# Side-chain swaps in a minibinder against a THUMP domain

The starting design is an 87-residue minibinder that sits along the edge of a β-sheet in its target, the THUMP domain of a probable tRNA sulfurtransferase from Natranaerobius thermophilus. All structures and outcomes here are computed predictions, not laboratory measurements.

Target sequence: TRVLDRVTRVFGIETVSPAVKVESDLEVIKKTALQVFKNHMDSISPQNQVSFKVDCRRADKLFSKNSMEMNQILGAHILDHVPGLKVDVKQPQILLQVEIREDGTYIFTEK

Starting design: GKVDKLEKYFLNLIDSVTELYEKSKDEEAIIMIEIDGDPNYHPLVVKKLSKKKRRILILNHLLKIYSKLYSKKEIKIAKKRILKKIQ

Predicted complex (target, then binder):
């Protein structure tokens, strides 16, 4: 029954998250990703240390930075501007999603 | 049944997306929709529209996303039922 419940959930409830869409420009993405992250931080209970991860996906192959480079750039940018953070790639408390597509870049958090 | 579950699911999603849009207080909002078992996120642009038109817009987007997961008959029945409730 538990296995059947998990199969049913594959086609079931998902998350809905507000996102910001910006042009696919590195400096614009950095500024916006930081603001989206800060807004999310404001929405959770205060903690001494919060773990996070940046998960960038690049569907637009013409963008000059690959996903690994973007994860490093955005992760460093956020660490530089928000105190009390640590990176946790397995179980982050905050997952920042960045999708670089041909029609623009979508930036959002997962709860 | 299957169609009843789909109908309830879509109505809940329409309400959730509407709530997020209304809280944004923007003329236009982007809502990312994640489906269990689908690695792709589905962006939906929600615009300033009448309540009826906005709900129909969201419904049509959801039907497009889920069309490969349900039969055409199931989708048609669910669409008909949901349209009666959101109009």
């Amino acid at each position: 029954t538990r296995v059947l419940d998990r199969v049913t959930r594959v086609f079931g409830i998902e998350t809905v998250s507000p996102a910001v869409k910006v042009e696919s420009d590195l400096e614009v993405i950095k500024k916006t990703a930081l603001q989206v992250f800060k807004n999310h931080m404001d929405s959770i209970s205060p903690q001494n240390q919060v773990s996070f991860k940046v998960d960038c996906r690049r569907a637009d192959k013409l963008f000059s930075k690959n996903s690994m480079e973007m994860n490093q750039i955005l992760g460093a940018h956020i660490l530089d501007h928000v105190p009390g953070l640590k990176v946790d790639v397995k179980q982050p408390q905050i997952l920042l999603q960045v999708e670089i597509r041909e029609d623009g870049t979508y930036i959002f958090t997962e709860k | 049944g299957k169609v009843d579950k789909l109908e309830k699911y879509f109505l809940n999603l329409i309400d959730s997306v509407t709530e997020l849009y209304e809280k944004s207080k923007d003329e236009e909002a982007i809502i990312m929709i994640e489906i269990d078992g689908d690695p792709n996120y589905h962006p939906l642009v929600v615009k300033k529209l009448s309540k009826k038109k906005r709900r129909i817009l969201i419904l049509n987007h959801l039907l497009k996303i889920y069309s490969k997961l349900y039969s055409k008959k199931e989708i048609k029945i669910a669409k008909k039922r949901i349209l009666k409730k959101i109009q």

The binder's first strand extends the target's sheet: Ile30, Met32 and Glu34 form backbone hydrogen bonds with target Ala19, Ser17 and Thr15, respectively. Binder Tyr41 and Pro43 lie over the sheet's face. From the binder's first helix, Tyr9 reaches the target loop around Glu14, while Leu20 rests against target Val16 and Pro18.

Each step makes one swap in the parent sequence, meaning the best design so far, and is judged against it.

## 1. p.Met32His

The prediction for p.Met32His is that binding is sharply down. Binder Met32, in the middle of the pairing strand, lies against target Ala19, Tyr106 and Phe108. With histidine, no reliable bound arrangement emerges, so contacts cannot be compared. A rigid, polar ring plausibly suits this hydrophobic patch less well than flexible methionine. Met32 stays.

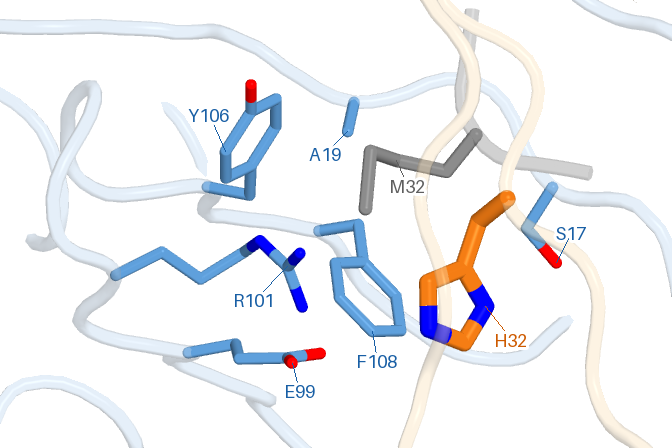
The p.Met32His swap, with the old side chain gray, the new one orange, and target residues including Ala19, Tyr106 and Phe108 blue. Each close-up shows one of several predicted models, with close polar atoms joined by dashes; the description keeps to bonds found in a majority of the models.

## 2. p.Glu34Arg

In the model, p.Glu34Arg renders the binder stickier toward the target. Binder Glu34 places a negative charge near target Glu110. Arginine keeps the backbone pairing with target Thr15, extends it to Glu14, and forms salt bridges with Glu14 and Glu110, though it approaches positively charged Arg57. Relief of repulsion between acids is a likely contributor. Arg34 enters the parent sequence.

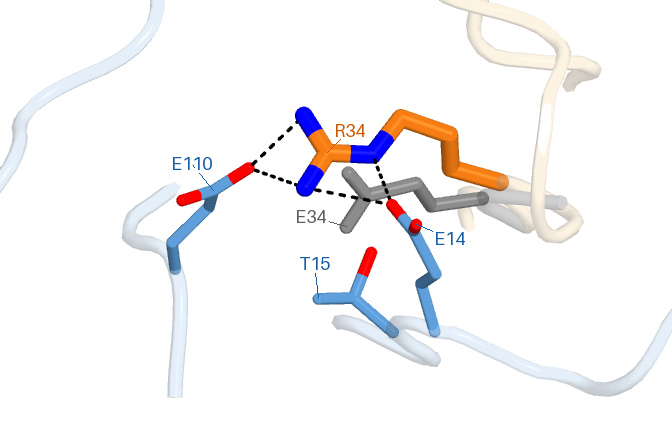
The p.Glu34Arg swap beside target Glu14, Thr15 and Glu110.

## 3. p.Ile31Tyr

Per the model, p.Ile31Tyr probably boosts affinity for the target. Isoleucine on the pairing strand contacts target Pro18, whereas tyrosine spans Val16 and Pro18. The broad ring may cover this nonpolar patch better, even though binder Leu20 loses its own contact with Pro18. Tyr31 is carried forward.

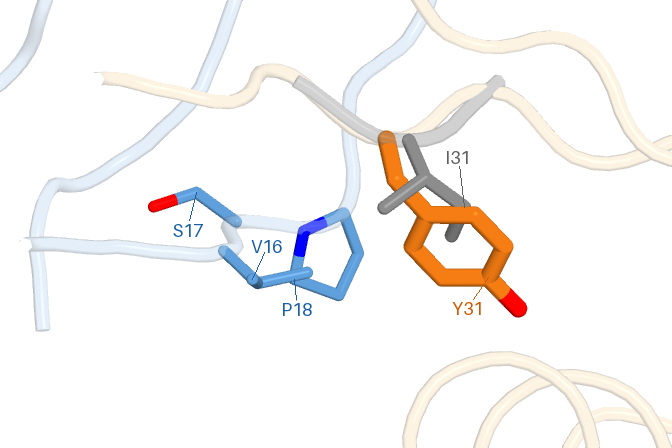
The p.Ile31Tyr swap with target Val16, Ser17 and Pro18.

## 4. p.Ile35Val

With p.Ile35Val, predicted binding holds steady. Binder Ile35, in the loop after the pairing strand, only grazes target Gly12, Ile13 and Glu14. The smaller valine settles against target Phe11 and Ile13, but this exchange of similar branched side chains brings no evident advantage. Ile35 remains.

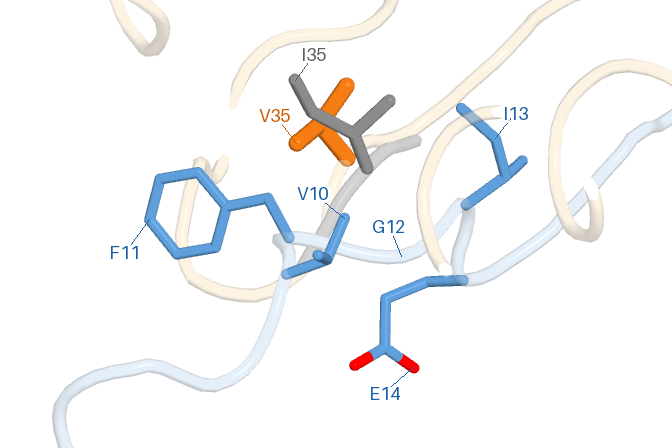
The p.Ile35Val swap alongside target Val10 through Glu14.

## 5. p.Pro43Val

The bottom line on p.Pro43Val is that modelled binding is unaffected. Proline and valine, both compact and nonpolar, each meet target Tyr106 from the binder's second strand. Binder Tyr41 gains contact with target Arg57 without apparent benefit. The parent sequence keeps Pro43.

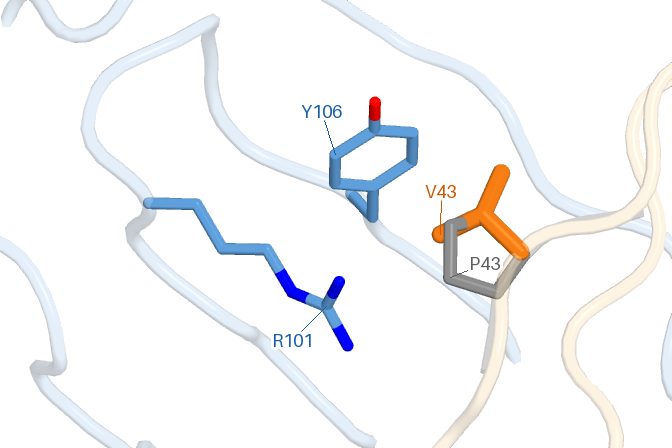
The p.Pro43Val swap near target Arg101 and Tyr106.

## 6. p.Tyr70Arg

The sequence containing p.Tyr70Arg is expected to bind about as tightly as before. Tyr70, in a binder loop, merely brushes target Phe11, and arginine finds no lasting partner. So peripheral a position seems to have little to lose. The swap is set aside.

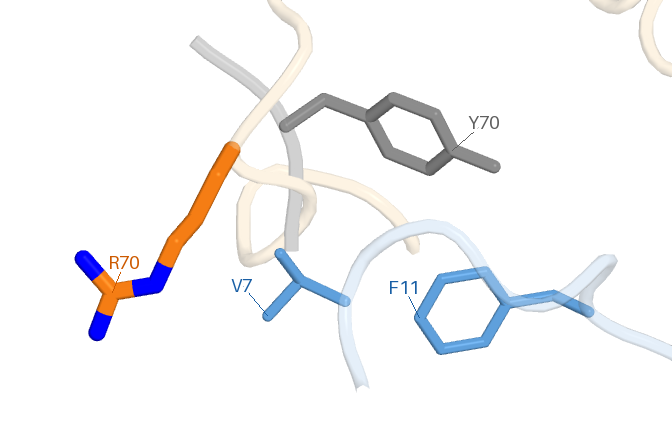
The p.Tyr70Arg swap with target Val7 and Phe11.

## 7. p.Ile33Ser

The computed call for p.Ile33Ser is that binding is down. Binder Ile33, on the pairing strand, lightly touches target Ile13, Thr15 and Val16, and serine still skims Thr15 and Val16. Elsewhere, binder Arg34 loses its salt bridge to target Glu110, while binder Tyr9 and Tyr66 gain hydrogen bonds to the backbone of target Ile13.

These mixed changes do not settle the cause. Isoleucine favors strands and offers hydrophobic bulk, so small, polar serine may support this segment less well. Ile33 is retained.

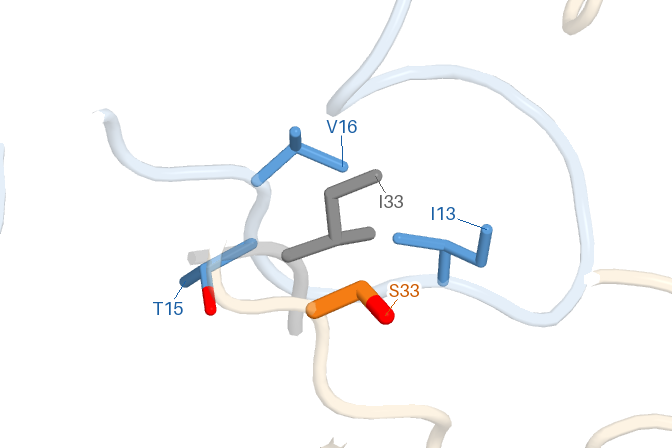
The p.Ile33Ser swap beside target Ile13, Thr15 and Val16.

## 8. p.Arg34Gln

As modelled, p.Arg34Gln leaves the binder about as sticky as the parent sequence. Glutamine preserves the strand's backbone bonds to target Glu14 and Thr15 but gives up the salt bridges to Glu14 and Glu110. This suggests that the gain in step 2 owes more to removing an acid than to adding a base. Arg34 stays.

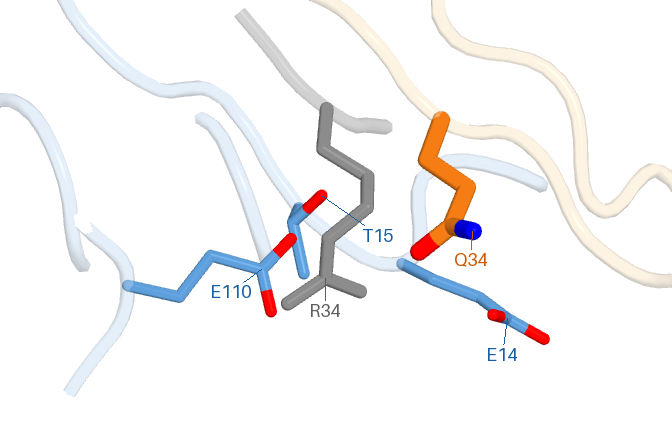
The p.Arg34Gln swap with target Glu14, Thr15 and Glu110.

## 9. p.Tyr9Phe

According to the model, p.Tyr9Phe probably does not alter affinity. In the current parent sequence, Tyr9 on the first helix leans on target Phe11 and Gly12. Phenylalanine meets Phe11 and Ile13 instead, so the hydroxyl appears dispensable. The swap is not adopted.

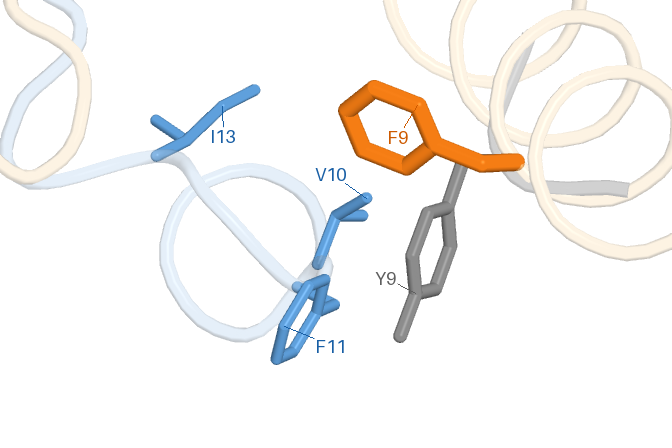
The p.Tyr9Phe swap near target Val10, Phe11 and Ile13, with the old binder laid onto the new pose.

## 10. p.Tyr9Lys

With p.Tyr9Lys, predicted binding improves. The ring's contacts with target Phe11 and Gly12 give way to a lysine that lies along target Glu14 and forms a salt bridge with it. Farther along the helix, binder Val17 gains contact with target Val16. A flexible, positive side chain plausibly suits this acidic spot better than either aromatic ring. Lys9 joins the parent sequence.

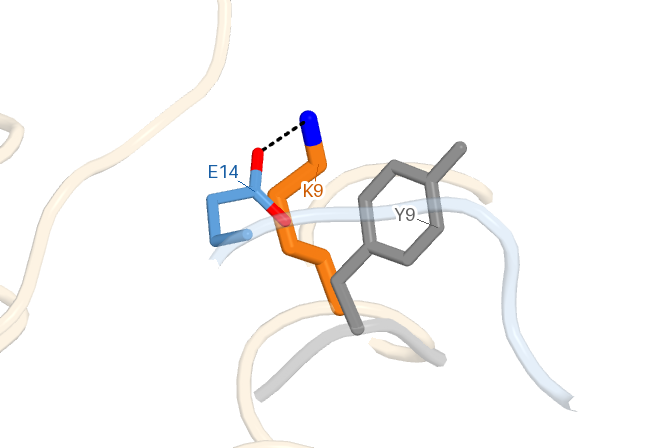
The p.Tyr9Lys swap beside target Glu14, with the old binder superimposed on the new pose.

## 11. p.Met32Phe

The upshot of p.Met32Phe is much poorer predicted binding. Phenylalanine retains methionine's backbone pairing with target Ser17 and its contacts with Ala19, Tyr106 and Phe108, and also reaches Arg101. Binder Pro39 and Tyr41 gain contacts, while binder Pro43 loses target Tyr106.

Contacts alone do not explain so large a drop. Taken with histidine, the result suggests that this site fits a slender, flexible chain better than a ring. Met32 is kept.

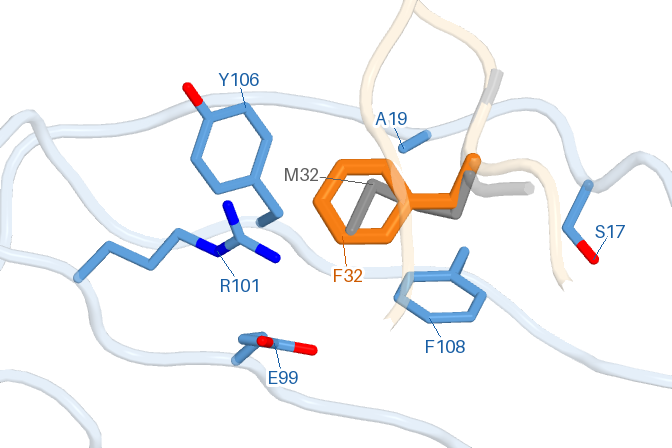
The p.Met32Phe swap among target Ala19, Arg101, Tyr106 and Phe108.

## 12. p.Leu13Ala

The sequence containing p.Leu13Ala is predicted to bind more loosely. Leu13, on the binder's first helix, makes only glancing contact with target Glu14 and Val16. Alanine sits against target Ile13, and amid other shifts, binder Lys9 and Ile35 stop resting on target Glu14. Leucine's bulk may help seat the helix and its neighbors. Leu13 remains.

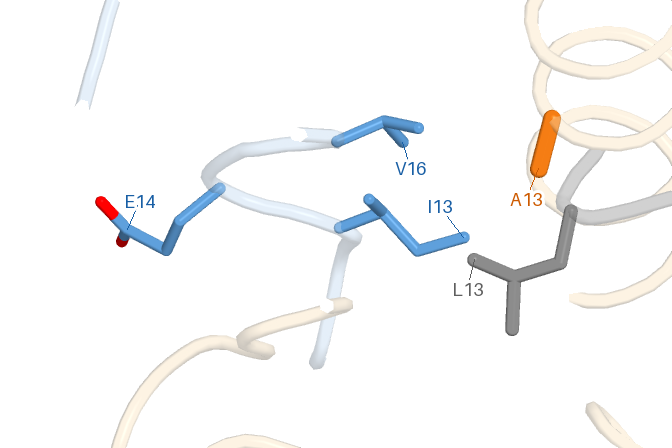
The p.Leu13Ala swap with target Ile13, Glu14 and Val16.

## 13. p.Glu19Pro

The call for p.Glu19Pro is that modelled binding is far down. Neither residue makes sustained contact with the target, so the cause probably lies within the binder. Proline lacks the backbone NH needed for helical hydrogen bonding and may distort the first helix, right beside the interface residue Leu20. Glu19 stays.

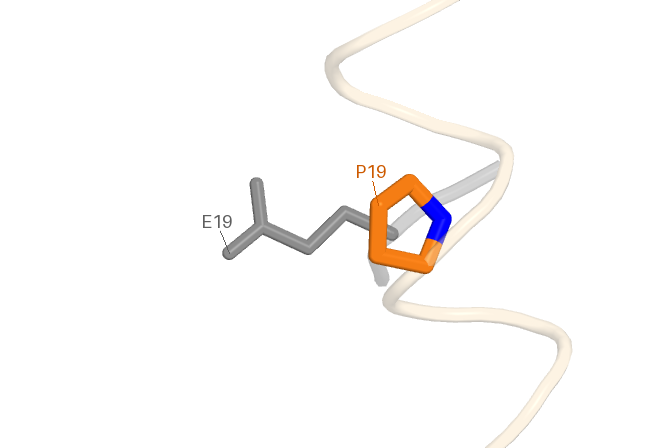
The p.Glu19Pro swap, with the old binder laid onto the new pose and no target residue near enough to draw.

## 14. p.Pro43Leu

In the prediction, p.Pro43Leu makes the binder neither appreciably more nor less sticky. Leucine, like proline and valine, contacts target Tyr106. Binder Pro39 and Tyr41 gain contacts, while binder Met32 loses target Ala19. This second-strand position seems to accept several nonpolar shapes. The parent sequence is unchanged.

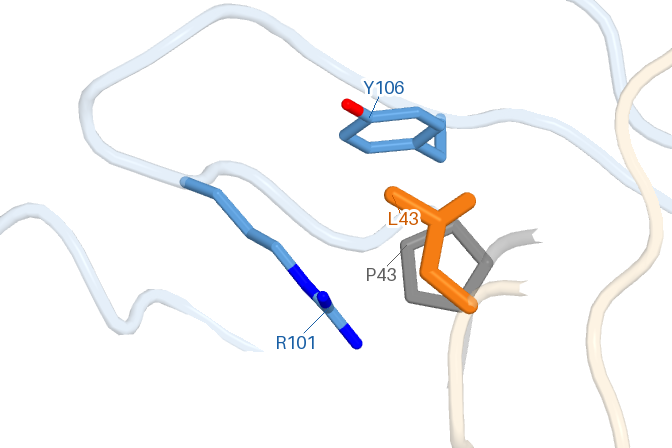
The p.Pro43Leu swap near target Arg101 and Tyr106.

## 15. p.Ser16Arg

Per the model, p.Ser16Arg probably raises affinity. Ser16, on the binder's first helix, has no stable target partner, whereas arginine reaches across to hydrogen-bond with the backbone of target Glu14. Binder Tyr41 also comes to rest against target Glu110. Greater reach and a stronger preference for helices may both help. Arg16 is carried forward.

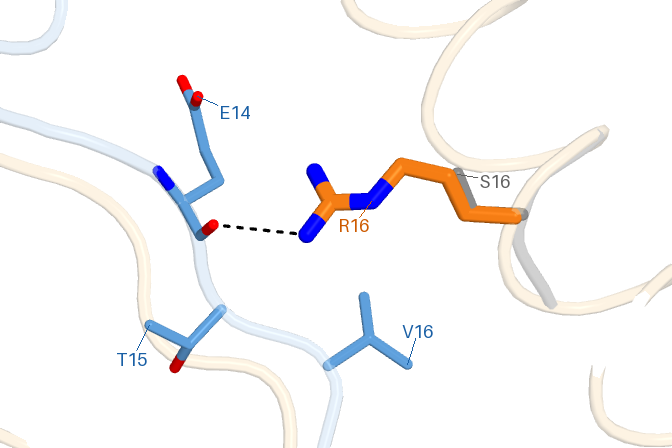
The p.Ser16Arg swap near target Glu14, Thr15 and Val16, with the old binder overlaid on the new pose.

## 16. p.Arg16Glu

With p.Arg16Glu, computed binding holds steady. Glutamate loses the hydrogen bond to the backbone of target Glu14 but lies against target Val16. Since charge reversal is tolerated, the gain over serine probably reflects length or helix preference more than positive charge. Arg16 is retained.

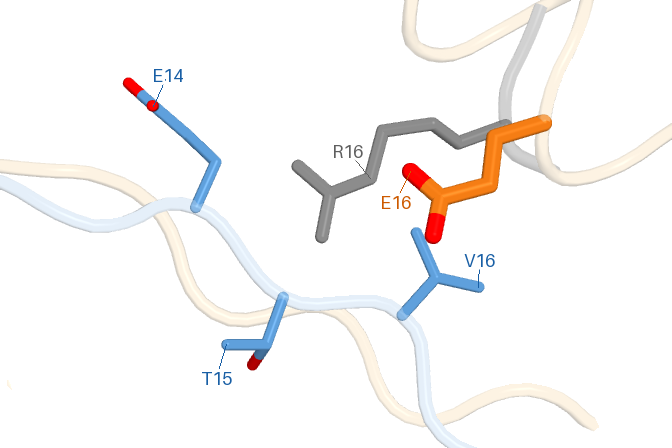
The p.Arg16Glu swap beside target Glu14, Thr15 and Val16.

## The best design and what the target wants

The best design is the sequence from step 15, carrying p.Tyr9Lys/p.Ser16Arg/p.Ile31Tyr/p.Glu34Arg. It ranks far above the start in predicted binding, and its interface is modelled with confidence.

Final design: GKVDKLEKKFLNLIDRVTELYEKSKDEEAIYMIRIDGDPNYHPLVVKKLSKKKRRILILNHLLKIYSKLYSKKEIKIAKKRILKKIQ

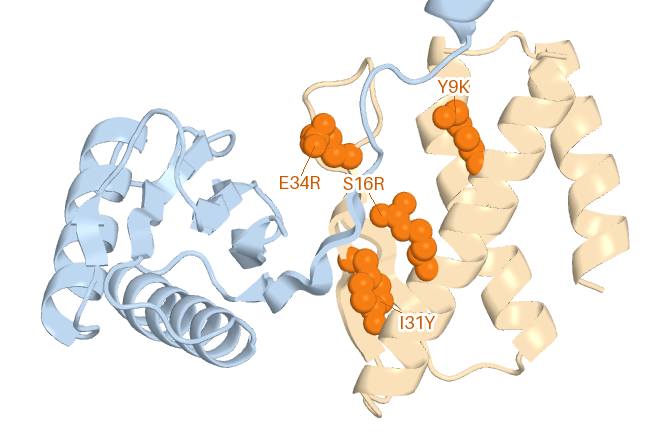
The whole final complex, with the target pale blue, the binder pale orange, and side chains that differ from the start as orange spheres.

The predictions favor a binder that pairs with the target's sheet through the backbone of positions 30, 32 and 34. Along that strand, they favor tyrosine at 31 over target Val16 and Pro18, flexible methionine at 32 against target Ala19, Tyr106 and Phe108, and isoleucine at 33. Position 34, near target Glu110, can be arginine or neutral glutamine.

On the binder's first helix, they favor lysine at 9 facing target Glu14, leucine's bulk at 13, and a long side chain of either charge at 16. Binder Leu20, Ile30, Tyr41 and Tyr66 also form part of the interface, though no swap tests them. Positions 35, 43 and 70 tolerate the alternatives tried.

The changes to avoid, by these predictions, are above all a ring at 32 and proline within the first helix, followed by small side chains at 13 or 33 and an acid at 34.